# A three-helix minibinder against an EF-hand protein

The target was an EF-hand domain-containing protein from Ecdysozoa, and the binder had 63 residues. All structures and effects on binding described here were computed, not measured.

Target sequence: MAEDIEEILAEIDGSQIEEYQKFFDAFDRGKQGYIMATQIGQIMHGMEQDFDEKTLRKLIRKFDADGSGKLEFDEFCALVYTVANTVDKETLEKELREAFRLFDKEGNGYISRPTLKALLKEIADDLTDQQLEEAVDEIDEDGSGKIEFEEFWELMAGESD

Starting binder sequence: SPPPSPKEYLELAVVQALYRRSRRAPRRKITRRIARKILEELVKDPSFFVRRKAKRLRRLWAR

Backbone model:
Amino acid sequence: MAEDIEEILAEIDGSQIEEYQKFFDAFDRGKQGYIMATQIGQIMHGMEQDFDEKTLRKLIRKFDADGSGKLEFDEFCALVYTVANTVDKETLEKELREAFRLFDKEGNGYISRPTLKALLKEIADDLTDQQLEEAVDEIDEDGSGKIEFEEFWELMAGESD
Amino acid sequence: SPPPSPKEYLELAVVQALYRRSRRAPRRKITRRIARKILEELVKDPSFFVRRKAKRLRRLWAR
Repeated sequence: MAEDIEEILAEIDGSQIEEYQKFFDAFDRGKQGYIMATQIGQIMHGMEQDFDEKTLRKLIRKFDADGSGKLEFDEFCALVYTVANTVDKETLEKELREAFRLFDKEGNGYISRPTLKALLKEIADDLTDQQLEEAVDEIDEDGSGKIEFEEFWELMAGESD
Repeated sequence: SPPPSPKEYLELAVVQALYRRSRRAPRRKITRRIARKILEELVKDPSFFVRRKAKRLRRLWAR
């Protein structure tokens, strides 16, 4: 699956592009117009950019579709920016648990159907009550009226793209 | 871009739930319509992570 390089590049402001250019040029000493994917971690460390190693390896495989290991400048920018802005699985679980606690104010260990409906109504205020109930039914797999953290986590983590 | 807020993490979980359910059973028109409404909001989210996830899900639904 091809990544949307141009779409990602549109998110990067000019000062960040200039920084990326300086680091890219420093590692492309032969002026070959590319750097090796194996150099990305070293480059990101040089930029003092925090990143998750597993996320970097996963995204390299997606951006290096032909397996050459070579990244031209646009690919380098898109990859580094995406890695820097990707939430790793450990952080995702932590943040989802914190979000869960915020919406489970009574400490019941679940989010109620009314609470979930309110969230969906906030997202899309033109949904009818019937549409909201149908959406909640899709999420409330066992029909208990109680949406527990494990249900969300399984859905979030099970088939990562 | 800013990191996602707790509400945005829940919103992503909701959309991903609807997508996975639609894959396991014949797609229902109402489920697709609801997911589309939610995704149109999430593709405009201030967070790059949320926008990227939402746009990817929208592409997958188009298949």

Binder helix 1 lay along a hydrophobic surface that included target F103, L119, F152 and M156. Helix 2 covered target residues from I123 to A135. Helix 3 placed F48 against target Y81 and its basic side chains against target E3, D4, E7 and E11. Each variant was made from the baseline, the best design up to that point, and compared with it.

## The faces of helices 1 and 3

The first variant combined Y9N in helix 1 with F49M in helix 3. Y9 had rested on target V87, L92 and E95, and F49 on target T86 and V87. Modeling suggested that the binder lost affinity, and no reliable pose emerged. Removing aromatic surface beside V87 may have been responsible, although the two replacements could not be separated.

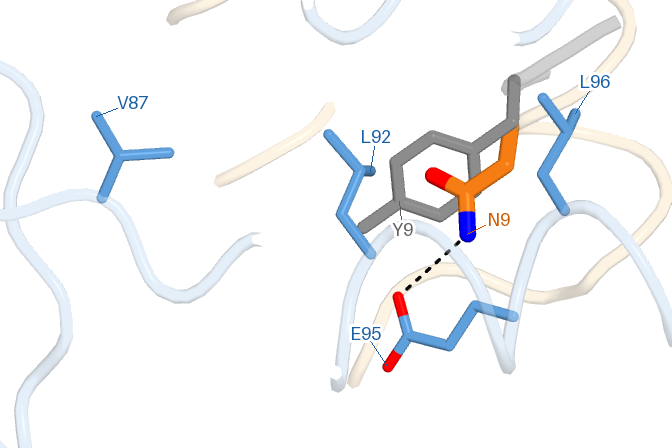
Y9N beside target V87, L92 and E95, with the old side chain gray, the new one orange and target residues blue. These views use one predicted model apiece and draw its polar contacts as dashes; the text counts only contacts that most of the models share.

L10R replaced a helix 1 leucine that sat against target F103, I111 and L119. The binder was predicted to bind far more loosely, and it could not be placed with confidence. Burying a charge among these nonpolar side chains was probably too costly.

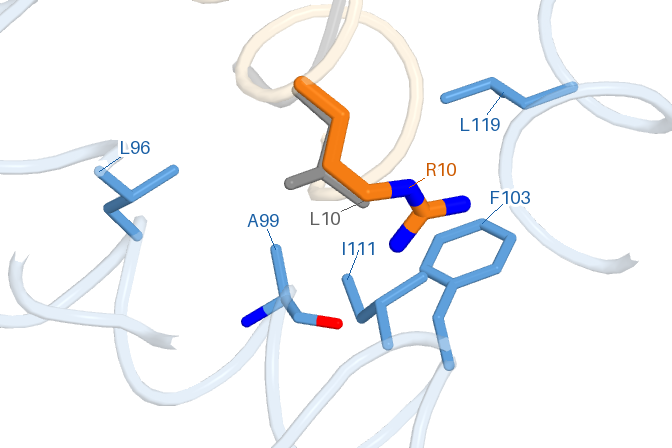
L10R, laid onto the earlier design's pose, near target F103, I111 and L119.

L10I was paired with A17F, also in helix 1, where the alanine had touched target L155. This variant was predicted to engage the target about as strongly as the baseline and was not kept. I10 met target A99, F103 and L119, while F17 reached I139, I147, E151, F152 and L155. Both sites seemed to accept hydrophobic replacements, though the wider contact brought no net gain and opposing effects could have cancelled.

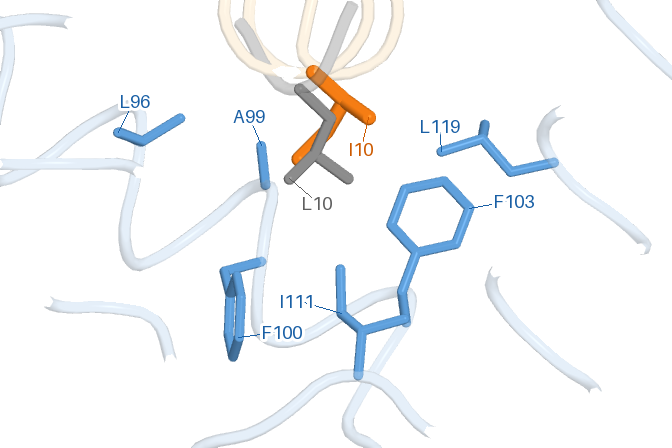
L10I among target A99, F103, I111 and L119.

R56G removed a helix 3 arginine that formed a salt bridge with target D161 but also lay near the positively charged target K62. Modeling suggested that the binder retained its affinity, and the baseline stood. G56 made no lasting contact. The lost attraction may have been offset by relief from repulsion.

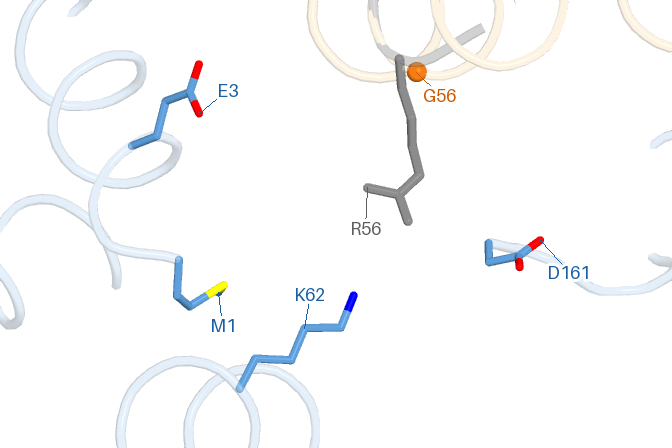
R56G near target K62 and D161.

Y9R put arginine in place of the tyrosine beside target V87, L92 and E95. The binder was expected to bind more loosely, and its placement was uncertain. Arginine could in principle pair with E95, but it probably suited the neighboring valine and leucine poorly.

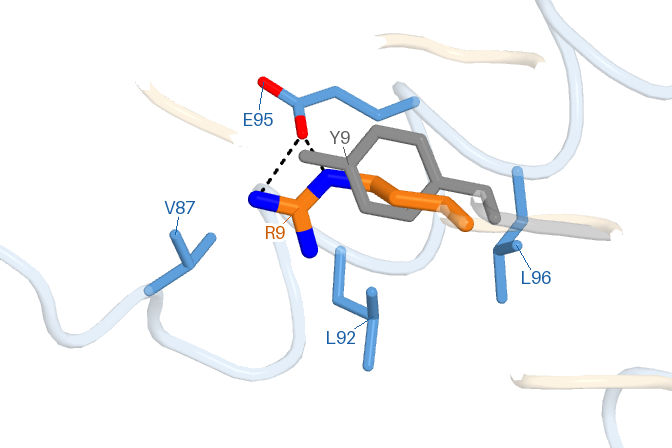
Y9R beside target V87, L92 and E95.

L12S altered a helix 1 residue that only grazed target M156. The variant was predicted to engage the target less strongly than the baseline, with no dependable pose. So slight a contact did not explain the loss; serine's lower helix propensity may have contributed.

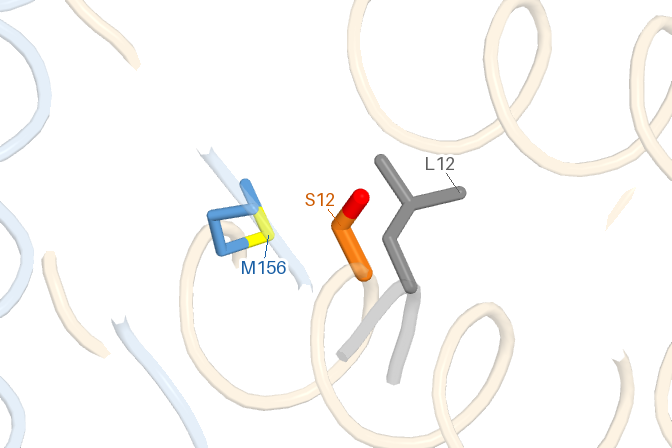
L12S near target M156.

## Helix 2, the preceding loop and the aromatic contacts

I30K replaced a helix 2 isoleucine that leaned on target E134. Modeling suggested a large gain in affinity, and this variant became the baseline. K30 formed a salt bridge with E134, so a complementary charge probably suited this acidic spot better than a hydrocarbon did. Nearby, binder I38 gained contact with target L127, while binder K37 lost its salt bridge with target D126.

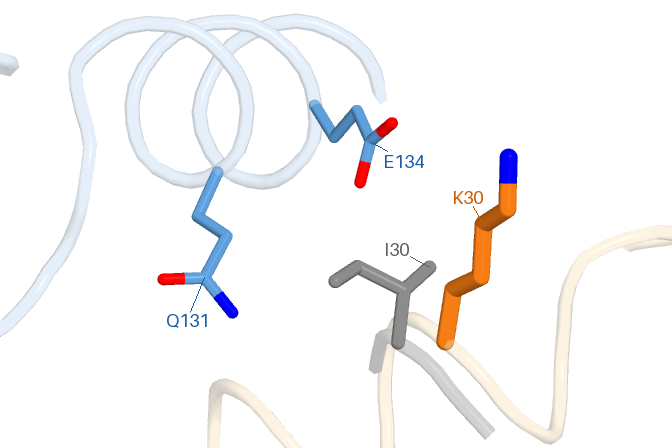
I30K beside target Q131 and E134.

Y9W enlarged the helix 1 ring that lay on target V87, L92 and E95. The binder was expected to bind far more loosely. W9 touched the same residues, so its contacts offered little explanation. Elsewhere, several contacts gained with I30K disappeared, suggesting that the larger ring disturbed the seating.

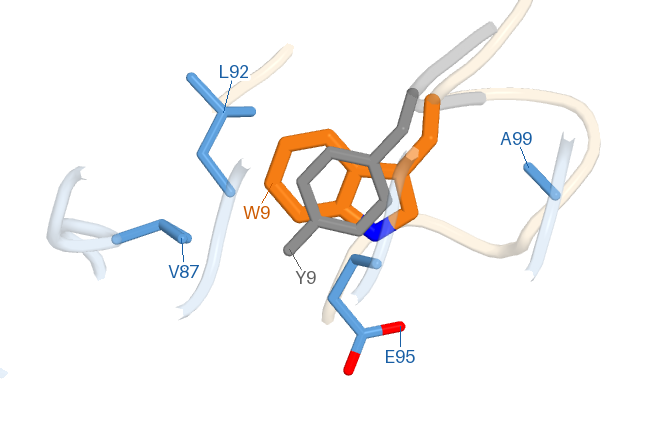
Y9W against target V87, L92 and E95.

T31Y changed a helix 2 threonine that touched target E138. The variant was predicted to engage the target far less strongly than the baseline and yielded no trustworthy pose. Tyrosine may have been too bulky for this position.

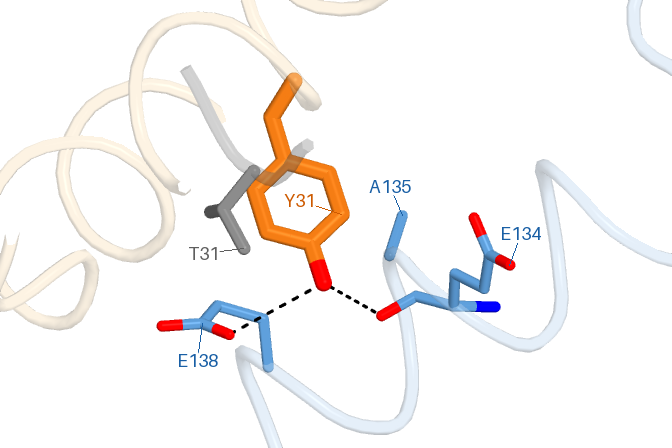
T31Y near target E134, A135 and E138.

T31Y was then combined with F48Y in helix 3. T31 had touched target E138, and F48 had nestled among target I8, E11, Y81, T82 and N85. Modeling suggested a large loss of affinity. Y31 met E134 and hydrogen-bonded to E138, while Y48 lost I8 and T82. Because T31Y alone had already fared very poorly, the effect of F48Y remained unclear.

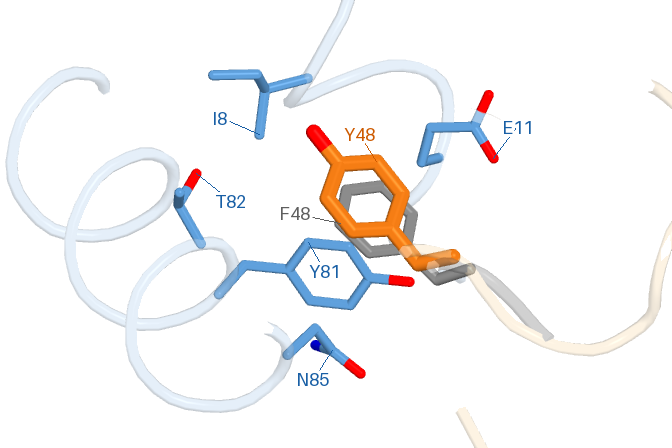
F48Y among target I8, E11, Y81, T82 and N85.

Y9W was next paired with R27L, in the loop before helix 2. Y9 had contacted target V87, L92 and E95, whereas R27 had no persistent partner. The binder was predicted to bind more tightly, and this variant became the baseline, carrying I30K, Y9W and R27L. The pose shifted: W9 entered a hydrophobic pocket of target L96, A99, F152, L155 and M156, and L27 rested on target E138. Since Y9W alone had been strongly unfavorable, R27L apparently enabled a seating that could bury the tryptophan. R27L was not tested alone.

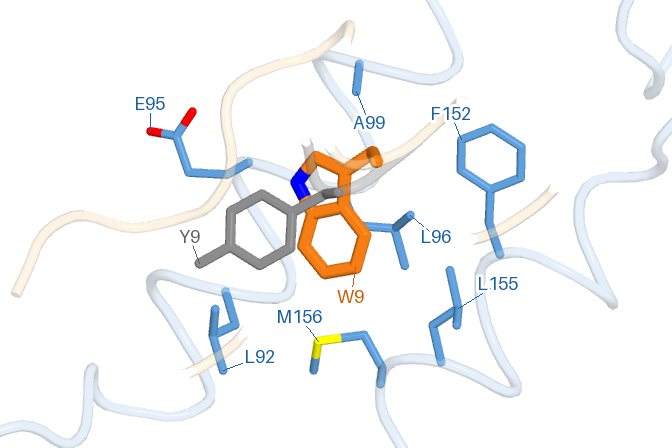
Y9W with target L96, A99, F152, L155 and M156.

## Contacts around target I123, N85 and E138

I34R replaced a helix 2 isoleucine that now sat among target L120, I123, A124 and L127. The variant was predicted to engage the target less strongly than the baseline. The binder moved, and R34 kept only I123, hydrogen-bonding to its backbone, while binder W9 lost target F152. The hydrogen bond probably could not repay the lost hydrophobic packing.

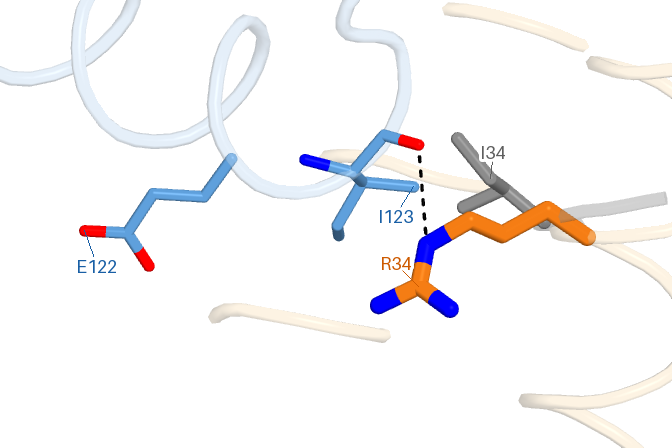
I34R near target E122 and I123, with the old binder laid onto the new pose.

S1T, at the binder's N-terminus, was combined with F48L. S1 had touched target N85, and F48 target Y81, T82 and N85. Modeling suggested that the binder lost much of its affinity. T1 made a backbone hydrogen bond to N85, and L48 exchanged T82 for E11. Leucine may have filled the site less well than a flat ring, but neither replacement was isolated.

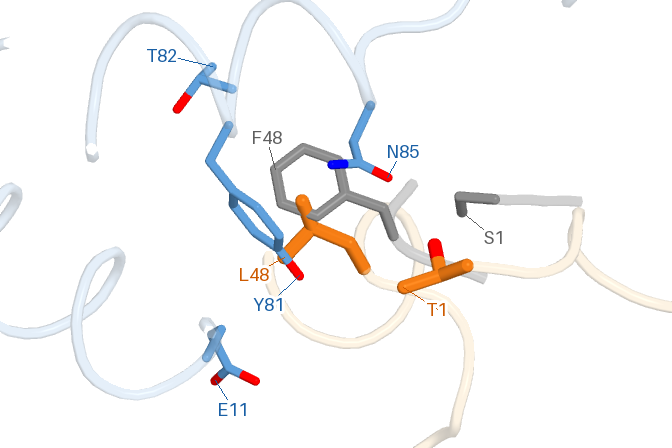
F48L and S1T, with target E11, Y81, T82 and N85.

T31Y was revisited in the shifted pose, where T31 touched target A135 and hydrogen-bonded to target E138. The binder was expected to bind far more loosely. Y31 spread over E134, A135 and E138 without that hydrogen bond, and binder L18 and R28 lost contacts with E138 and E134, respectively. Crowding again seemed the likeliest cause.

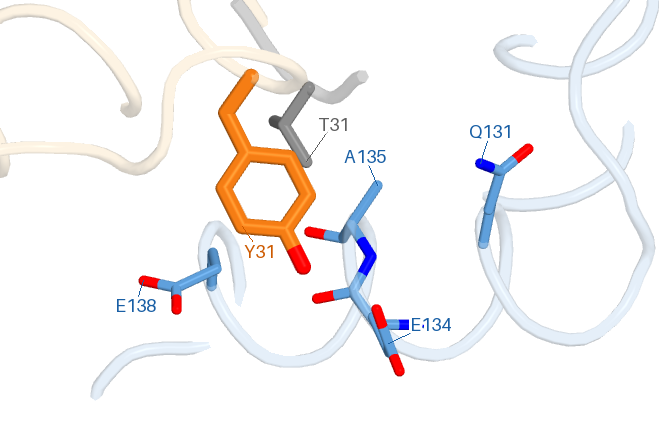
T31Y against target E134, A135 and E138.

V14H in helix 1 was paired with F48L. V14 had packed against target I139 and I147, and F48 against target Y81, T82 and N85. The variant was predicted to engage the target far less strongly than the baseline. In an altered pose, H14 met target L127 instead, and L48 kept only N85. Both hydrophobic sites appeared to suffer, so neither replacement could be blamed alone.

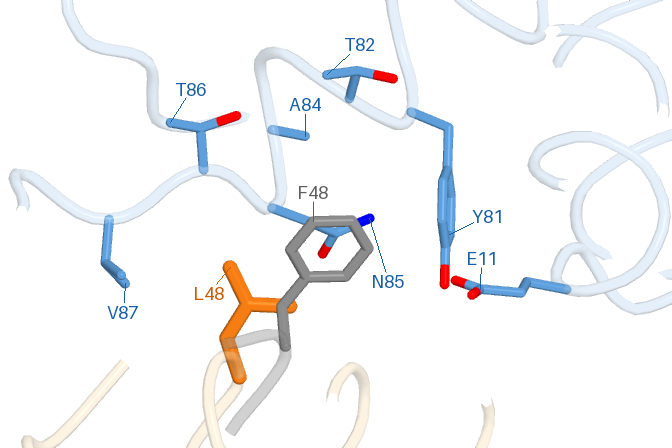
F48L near target Y81, T82 and N85.

I34Y introduced a ring where isoleucine had fitted among target L120, I123, A124 and L127. Modeling suggested a large loss of affinity. The binder shifted, with Y34 lying on target A124, D126 and L127, and W9 losing target A99 and F152. Like arginine, tyrosine was probably too long and polar for this recess.

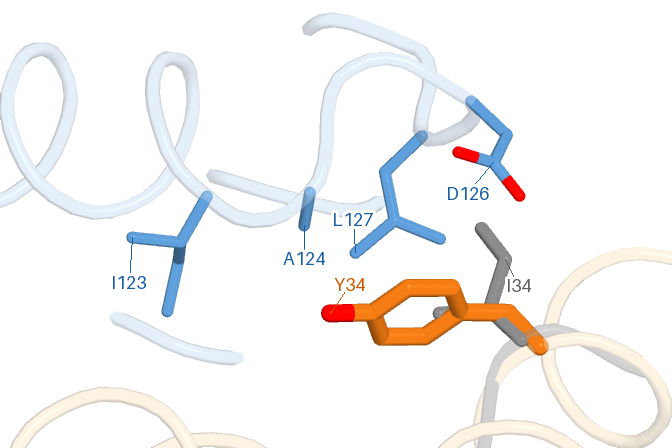
I34Y near target I123, A124, D126 and L127, with the old binder laid onto the new pose.

## The resulting interface

The best design carried Y9W, R27L and I30K. Its interface was modeled with confidence, and it was predicted to bind far better than the starting design.

Final binder sequence: SPPPSPKEWLELAVVQALYRRSRRAPLRKKTRRIARKILEELVKDPSFFVRRKAKRLRRLWAR

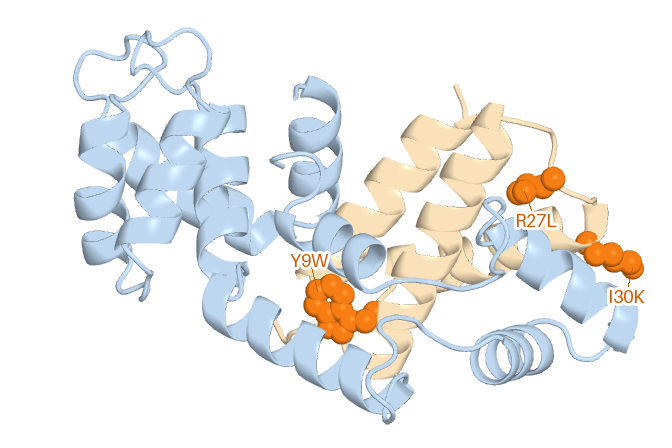
The final complex, with the target pale blue, the binder pale orange and side chains that differ from the start as orange spheres.

The predictions favored a hydrophobic center: binder L10 against target F103, I111 and L119, a compact aliphatic residue at 34 beside target L120 and I123, and W9 in the target's F152 pocket, though only together with L27. Binder V14 and F48 also carried contacts, but the case for keeping them rested on paired replacements.

At the acidic rim, the predictions favored lysine at binder position 30 and the small threonine at 31. K30 ultimately lay on target L127, with binder R28 pairing with E134 instead. Basic residues in helix 3 matched the target's acidic N-terminus, although R56 was dispensable in the starting pose. The predictions argued against arginine at binder positions 9, 10 and 34, tyrosine at 31 and 34, and serine at 12.